Engineer: How does a nanobody grip a surface where exposed hydrophobic side chains lie among charged and amide groups? That is the problem at this largely helical site on CitT, a transcriptional regulatory protein from Halalkalibacterium halodurans.

The target sequence is MTKLYKVLIIEDDFRVAQIQEQMVNDHPYFHVISTCRTGGEALDYLSEKAAALDLILLDVYIPDVKGLELLWAIREKFRDVDIMMVTAAKEVDTVQEALRGGIIDYLLKPVQKEVLHQRLDAYVQKRELFGERRQVSQEELDQLRQVQVRVQVGETPLPKGIDRLTLEKVVNALEEAETQGLTAMEGARLIGASRSTVRRYFEYLIHTKKAKAEVNYGDVGRPERRYFLC

The starting nanobody is EVQLVESGGGLVQPGGSLTLSCAASGFTFSKYAEAWYRQAPGKKRELVAGITSGGHTYYADSVKGRFTISRDNAKNSVYLQMNSLRAEDTAVYYCARLGPYDWTFDFDYWGQGTLVTVSS

Structure prediction before any mutation:
Amino acid sequence: MTKLYKVLIIEDDFRVAQIQEQMVNDHPYFHVISTCRTGGEALDYLSEKAAALDLILLDVYIPDVKGLELLWAIREKFRDVDIMMVTAAKEVDTVQEALRGGIIDYLLKPVQKEVLHQRLDAYVQKRELFGERRQVSQEELDQLRQVQVRVQVGETPLPKGIDRLTLEKVVNALEEAETQGLTAMEGARLIGASRSTVRRYFEYLIHTKKAKAEVNYGDVGRPERRYFLC
Amino acid sequence: EVQLVESGGGLVQPGGSLTLSCAASGFTFSKYAEAWYRQAPGKKRELVAGITSGGHTYYADSVKGRFTISRDNAKNSVYLQMNSLRAEDTAVYYCARLGPYDWTFDFDYWGQGTLVTVSS
């Protein structure tokens, strides 16, 4: 008997929310039932729908929230909902504070689908361990603690197709372009890579909230995206 | 080949309403997020509204409560209902398909734009 777990995503970036939604919905046992862009929206949603919700994917960087204030607000009012952090926040103090807040996991952006699914599988295993049980053994508790102790703080592995040396070159080129920014073609010329390669790196930087893009509508052909560091 | 064709722009008085439509072709529409952007003369193009493949919506603060984005996957279309229009809403509005899943982004694709003018 397979439970379908209901997920809320709290993420202010529309593109990141879309990616997370697709990754979650591709898992056979999970479904995104809503997304919230701000802490206020999240708290309003939870006040009405928390009983229908199993898991929150929570970003630290939300416009109307300082630090981990939203995590603590949720913990105060909605104790039955599990929280997984999915965020670019990698400072040790932030991670330690979140862990003390009783989150089930901490994932650094950008998150690969395979990694997210492994962590969702672990969540299902943890929930099934408790199931309809009234009591647990010390061995079962030790199994749970073993999982929690193995949460590691570190750099997120780079996605397939993203090389760290090339990424550094792309970032340096954007820094030098300052307010003018770069198109993928201009970046390709500067770095000595293909246009599609450079665009992949620019979009990765947007995805990790280190860059932004604007679209310039030209006279000929497709509109061009122009990329800037944040 | 990916195509996005906007329609529904025009001249409208302040406080009026307008519905923009975007017909999409050349890709599996239901798998992508769609968005409306706008660009006023002398200004940068900005996100107005977005809708995920799952139907969850996002709005710029300047249009929240006045504009509504929707999608019809059977018709491969995305819509922007604009109510309570103001002079500052005057811009060229662009329909966009955003990049795919898995961080290996395809190019964003854009329509040609449709002009909305809010004037007395």
């Amino acid at each position: 008997m397979t439970k379908l777990y209901k997920v809320l995503i709290i993420e202010d970036d529309f593109r990141v929310a879309q990616i997370q939604e697709q990754m979650v919905n591709d898992h056979p046992y999970f479904h995104v039932i809503s997304t919230c862009r701000t802490g206020g929206e999240a708290l309003d949603y939870l006040s009405e729908k928390a009983a229908a919700l199993d898991l929150i994917l929570l970003d630290v960087y939300i416009p109307d929230v300082k630090g981990l204030e939203l995590l603590w607000a949720i913990r105060e009012k909605f104790r039955d909902v599990d929280i997984m952090m999915v965020t670019a926040a990698k400072e040790v103090d932030t991670v330690q504070e979140a862990l003390r807040g009783g989150i089930i996991d901490y994932l650094l952006k950008p998150v690969q689908k395979e990694v997210l699914h492994q962590r969702l599988d672990a969540y299902v295993q943890k929930r099934e361990l408790f199931g309809e049980r009234r009591q647990v053994s010390q061995e079962e508790l030790d199994q749970l603690r073993q999982v929690q102790v193995r949460v590691q703080v570190g750099e997120t592995p780079l996605p397939k197709g993203i090389d760290r040396l090339t990424l550094e070159k792309v970032v340096n080129a954007l820094e030098e372009a300052e307010t003018q920014g770069l198109t993928a073609m201009e970046g390709a010329r500067l770095i000595g890579a293909s246009r599609s390669t450079v665009r992949r790196y620019f979009e990765y930087l947007i995805h990790t909230k280190k860059a932004k893009a604007e679209v310039n509508y030209g006279d000929v052909g497709r509109p061009e995206r122009r990329y800037f560091l944040c | 080949e990916v195509q996005l064709v906007e329609s529904g722009g025009g001249l409208v008085q302040p406080g009026g309403s307008l519905t923009l439509s975007c017909a999409a072709s050349g890709f599996t529409f239901s798998k992508y997020a769609e968005a409306w952007y706008r660009q006023a003369p002398g200004k940068k193009r900005e996100l107005v509204a977005g809708i995920t493949s799952g139907g969850h919506t996002y709005y710029a603060d300047s249009v929240k409560g006045r504009f509504t984005i929707s999608r019809d996957n059977a018709k491969n279309s995305v819509y922007l209902q604009m109510n309570s229009l103001r002079a500052e809403d005057t811009a060229v509005y662009y329909c966009a398909r955003l990049g795919p899943y898995d961080w290996t982004f395809d190019f964003d694709y854009w329509g040609q734009g449709t002009l909305v003018t809010v004037s007395s």

Analyst: It has to cover the nonpolar patches while giving the polar groups partners to replace water. Every structure and outcome here is computed, and none is confirmed by experiment. Numbering runs sequentially along each chain, with no antibody scheme.

At the start, the binder's CDR1 and CDR2 gather around target F14, Q18 and E21, while CDR3 covers target R15, I19 and M23 and reaches the loop at P110 and V111. Each mutant is compared with the parent, meaning the best design so far.

Engineer: What do A33Y in CDR1 and H56V in CDR2 do together?

Analyst: Predicted binding is reduced. In the parent, binder A33 rests against target F14 and Q18, and binder H56 against target S34 and T35. The mutant has no reliable placement, so its contacts cannot be read. Tyrosine may be too large for alanine's space, but neither edit can be blamed alone. Both are dropped.

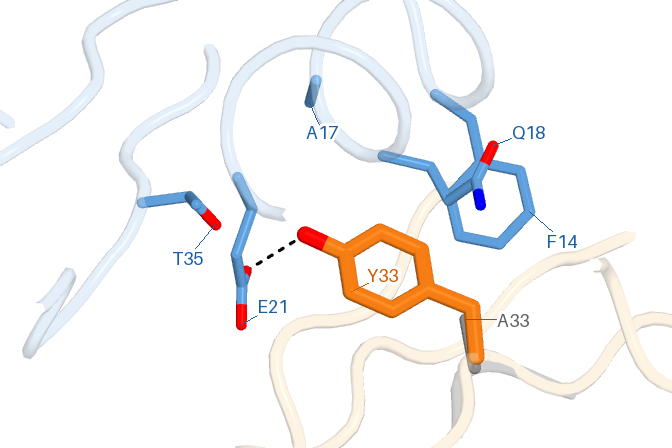
A33Y is shown with target F14, A17, Q18, E21 and T35, with the old side chain gray, the new one orange and target residues blue. These views use one predicted model apiece and draw its polar contacts as dashes; the description keeps to bonds found in a majority of the models.

Engineer: And H56V paired with G50V, also in CDR2?

Analyst: That pair greatly reduces predicted binding. Binder G50 only grazes target F14, and the mutant's position is uncertain. Replacing glycine with a branched side chain could crowd F14 or strain the binder's backbone, though the loss of histidine's packing may also matter. The start remains the parent.

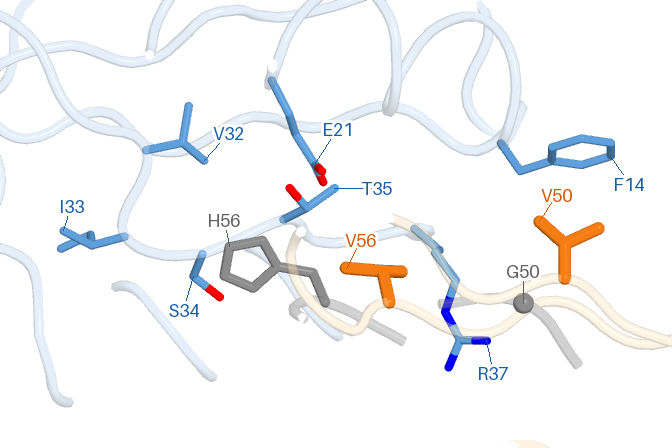
G50V and H56V are shown with target residues including F14, E21, S34 and T35.

Engineer: What about E34L in CDR1 with H56T?

Analyst: Predicted binding is improved, and this mutant becomes the parent. Binder T56 gives up histidine's contact with target S34, stays against T35 and adds a hydrogen bond to E21, whose carboxylate suits a hydroxyl donor. Binder position 34 just brushes target F14 as either residue. The new bond is a plausible cause, but the binder also shifts on the target, and the two edits cannot be separated.

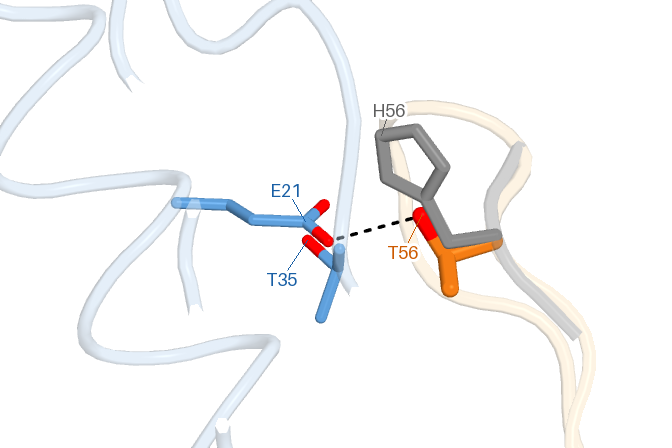
H56T is shown with target E21 and T35.

Engineer: How does A33V fare on that parent?

Analyst: Predicted binding is sharply reduced, so alanine stays. Its methyl group fits against target F14 and Q18, whereas the valine mutant has no trustworthy binding arrangement. As this is a single edit, it suggests little room for branching there.

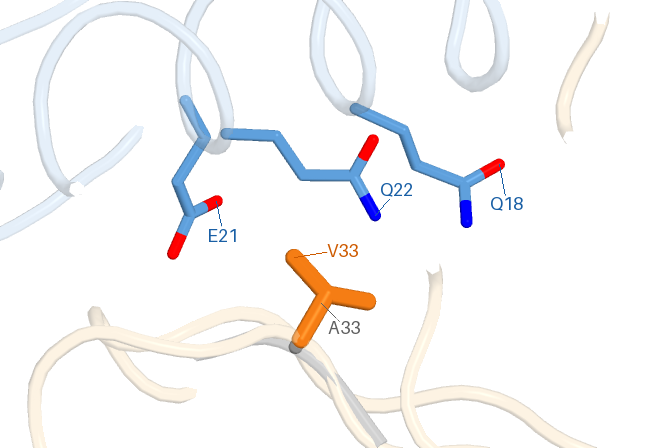
A33V is shown with target Q18, E21 and Q22.

Engineer: In CDR3, what comes of F105I?

Analyst: It reduces predicted binding and is set aside. Binder F105 lies across target R15, V16 and I19 in this parent. Isoleucine keeps R15 and I19 but misses V16, and binder F107 loses its contact with R15. Binder Y101 gains contacts with target I19 and K113, apparently without compensating. Branching close to the backbone may be the wrong shape for this patch.

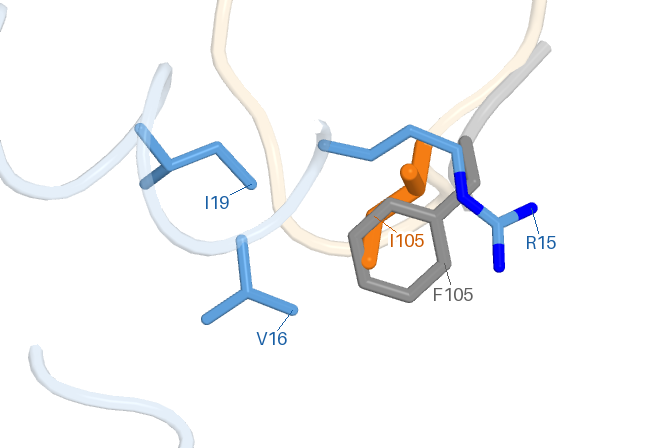
F105I is shown with target R15, V16 and I19.

Engineer: What about F107E, further along CDR3?

Analyst: Predicted binding is reduced here too. The binder's ring covers target F14 and R15, while glutamate finds no lasting partner, despite R15's positive charge. The binder shifts, gaining a salt bridge from its K64 to target E41 but losing, among other contacts, the hydrogen bond from its Y58 to the backbone of target E11. The ring probably helps seat the binder, and it is retained.

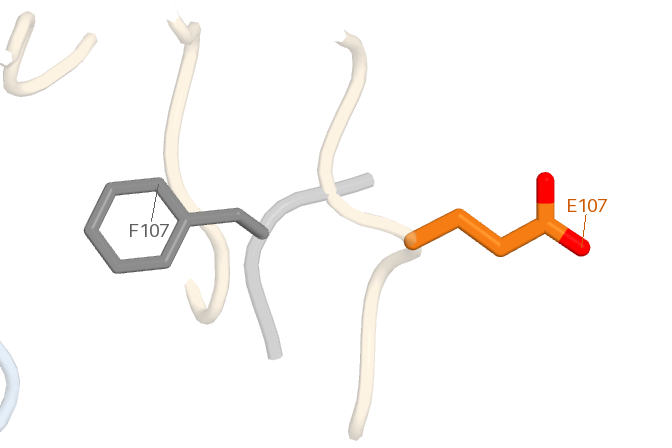
F107E is shown with no target residue close enough to draw.

Engineer: And F105M?

Analyst: Predicted binding is essentially unchanged, so the parent stands. Methionine touches target R15 and V16 but not I19, and the backbone of binder Y101 gains a hydrogen bond to target Q22. A flexible nonpolar chain seems able to stand in for the ring.

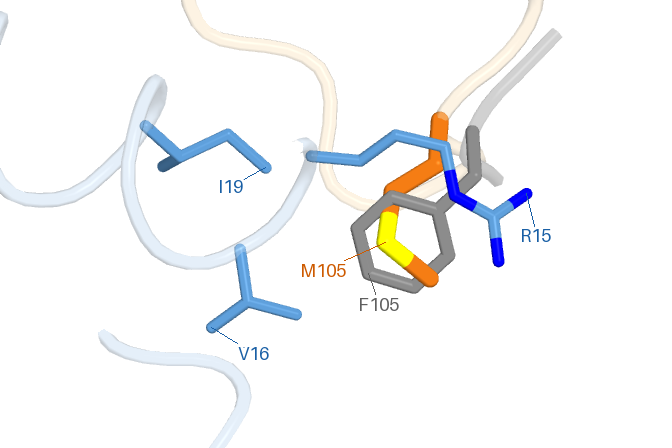
F105M is shown with target R15, V16 and I19.

Engineer: What does F105L do?

Analyst: It improves predicted binding and is carried forward. Like methionine, leucine sits against target R15 and V16 and lets go of I19, but its backbone also hydrogen-bonds to R15. Leucine branches farther from the backbone than isoleucine, which may let it reach V16 while the main chain settles close enough for that bond.

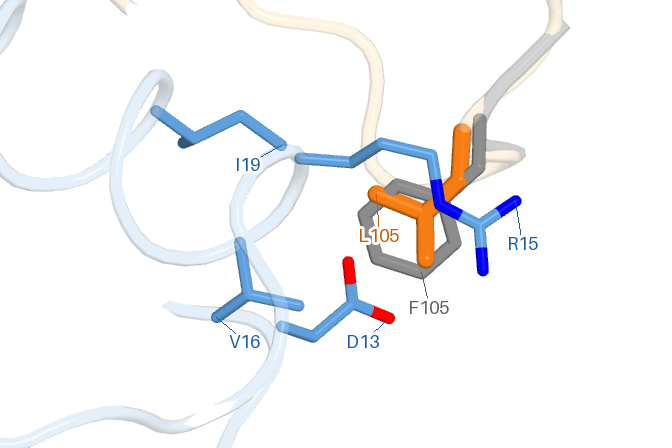
F105L is shown with target D13, R15, V16 and I19.

Engineer: From there, what is the effect of L105E?

Analyst: Predicted binding is greatly reduced, and leucine stays. The packing against target R15 and V16 disappears along with the backbone hydrogen bond, and glutamate makes no stable contact in return. The likely difficulty is the cost of stripping water from a carboxylate beside valine and the nonpolar stem of arginine.

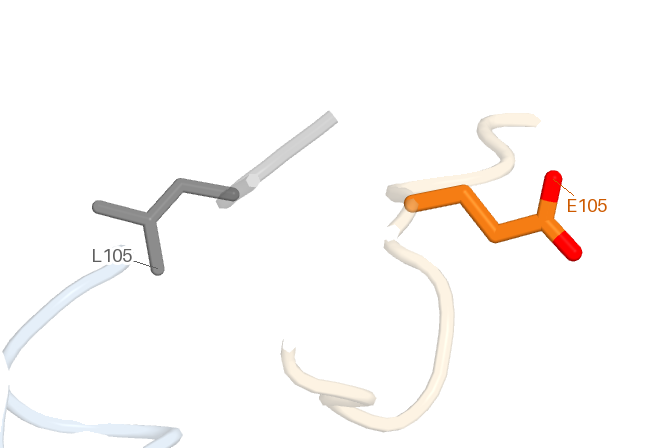
L105E is shown with no target residue near enough to appear.

Engineer: What about A35H in CDR1?

Analyst: This edit strongly reduces predicted binding and is not kept. Binder A35 makes only glancing contact with target F14, and with histidine the binder cannot be placed with confidence. A bulky polar ring may not fit there, though no contacts are available to confirm that.

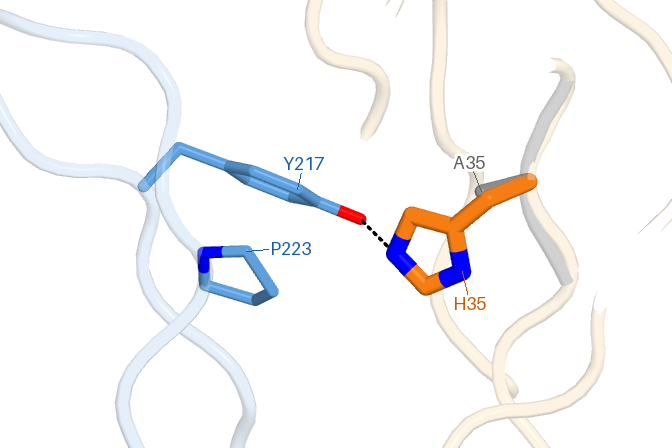
A35H is shown with target Y217 and P223.

Engineer: How does L98F in CDR3 compare?

Analyst: Predicted binding is improved, making this the new parent. Binder L98 lies against target R15 and Q18, and phenylalanine keeps both while extending to I19. The broader ring plausibly covers more of the helix's nonpolar surface. Hydrogen bonding to target Q22 also rearranges, passing from the backbones of binder K31 and Y101 to binder S53.

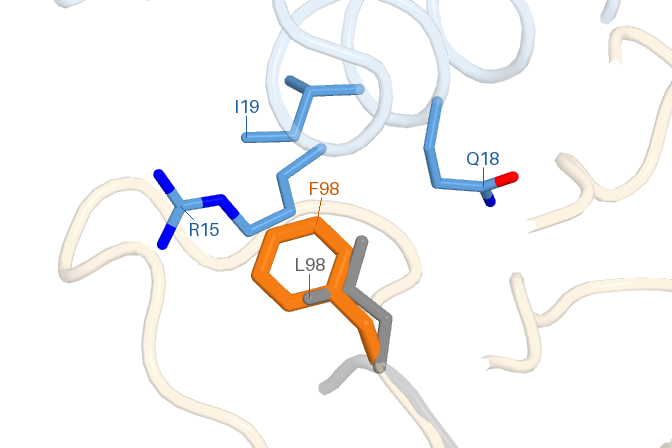
L98F is shown with target R15, Q18 and I19.

Engineer: And T52K in CDR2 together with L105W?

Analyst: Together they greatly reduce predicted binding, so neither is kept. Binder T52 nestles against target F14, Q18 and E21 and hydrogen-bonds to E21, while binder L105 holds target R15 and V16. The mutant yields no dependable complex. Both replacements are larger, so crowding could outweigh any attraction between lysine and E21, but either edit could be responsible.

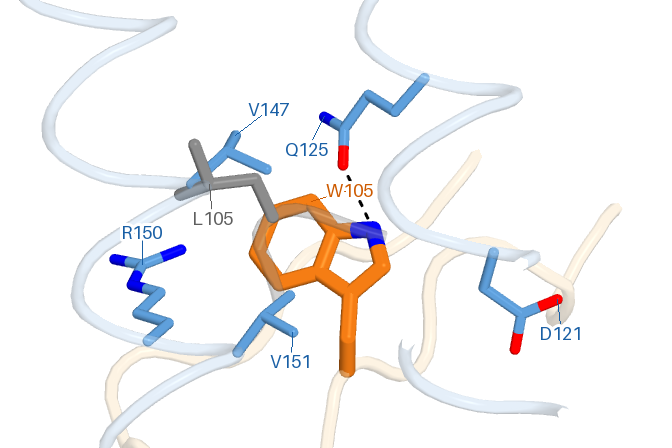
L105W is shown with target D121, Q125, V147, R150 and V151.

Engineer: What happens with A35M?

Analyst: Predicted binding is reduced. In this parent, binder A35 rests on target F14. Methionine does too, but binder F107 loses its contact with that ring, and the backbone of binder T57 loses its hydrogen bond to target R37. The longer chain may displace its neighbors, a size limit that would also fit the histidine result. Alanine remains.

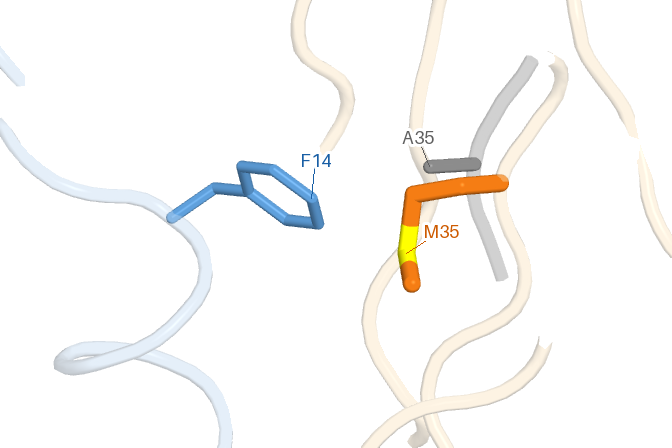
A35M is shown with target F14.

Engineer: What about Y101S in CDR3?

Analyst: It reduces predicted binding, and tyrosine is kept. Binder Y101 lies along target Q22, M23 and K113 and hydrogen-bonds to D26. Serine merely skims target I19 and Q22. It still has a hydroxyl, but apparently lacks both the reach for D26 and the ring's packing surface.

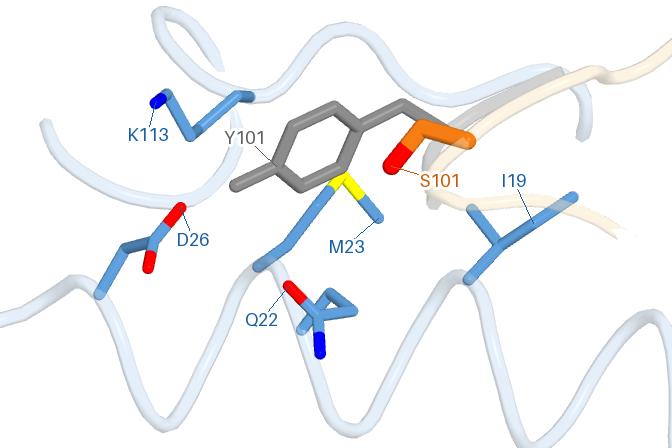
Y101S is shown with target I19, Q22, M23, D26 and K113.

Engineer: Which design ranks highest overall?

Analyst: The one carrying E34L, H56T, L98F and F105L. Its predicted binding is greatly improved over the start, with moderate confidence in the modelled interface.

Its sequence is EVQLVESGGGLVQPGGSLTLSCAASGFTFSKYALAWYRQAPGKKRELVAGITSGGTTYYADSVKGRFTISRDNAKNSVYLQMNSLRAEDTAVYYCARFGPYDWTLDFDYWGQGTLVTVSS

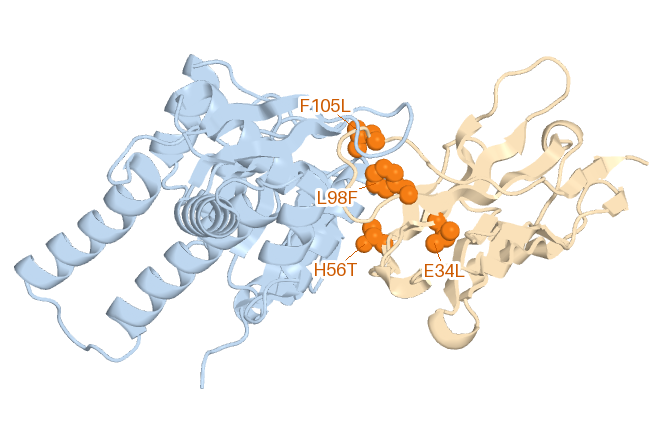
The whole final complex is shown with the target pale blue, the binder pale orange and the side chains that differ from the start as orange spheres.

Engineer: So what does this target want from a binder?

Analyst: The predictions favor nonpolar cover over target F14, R15, V16 and I19, supplied by rings at binder positions 98 and 107 and leucine at 105. Binder Y101 extends that cover to target M23 and bonds to D26. Binder W103 contacts the loop around target V111, and binder Y58 lies against target F14 and R37, though no mutant tests either.

In CDR2, the favored design offers small hydroxyl side chains: binder T52 and T56 for target E21, and binder S53 for target Q18 and Q22. Beside target F14, the predictions favor alanine at binder positions 33 and 35 and, less certainly, glycine at 50. They disfavor added bulk there, shortening 101 to serine, isoleucine at 105, and glutamate at 105 or 107. From those two positions, target R15 appears better used as a packing surface than as a charge to pair with.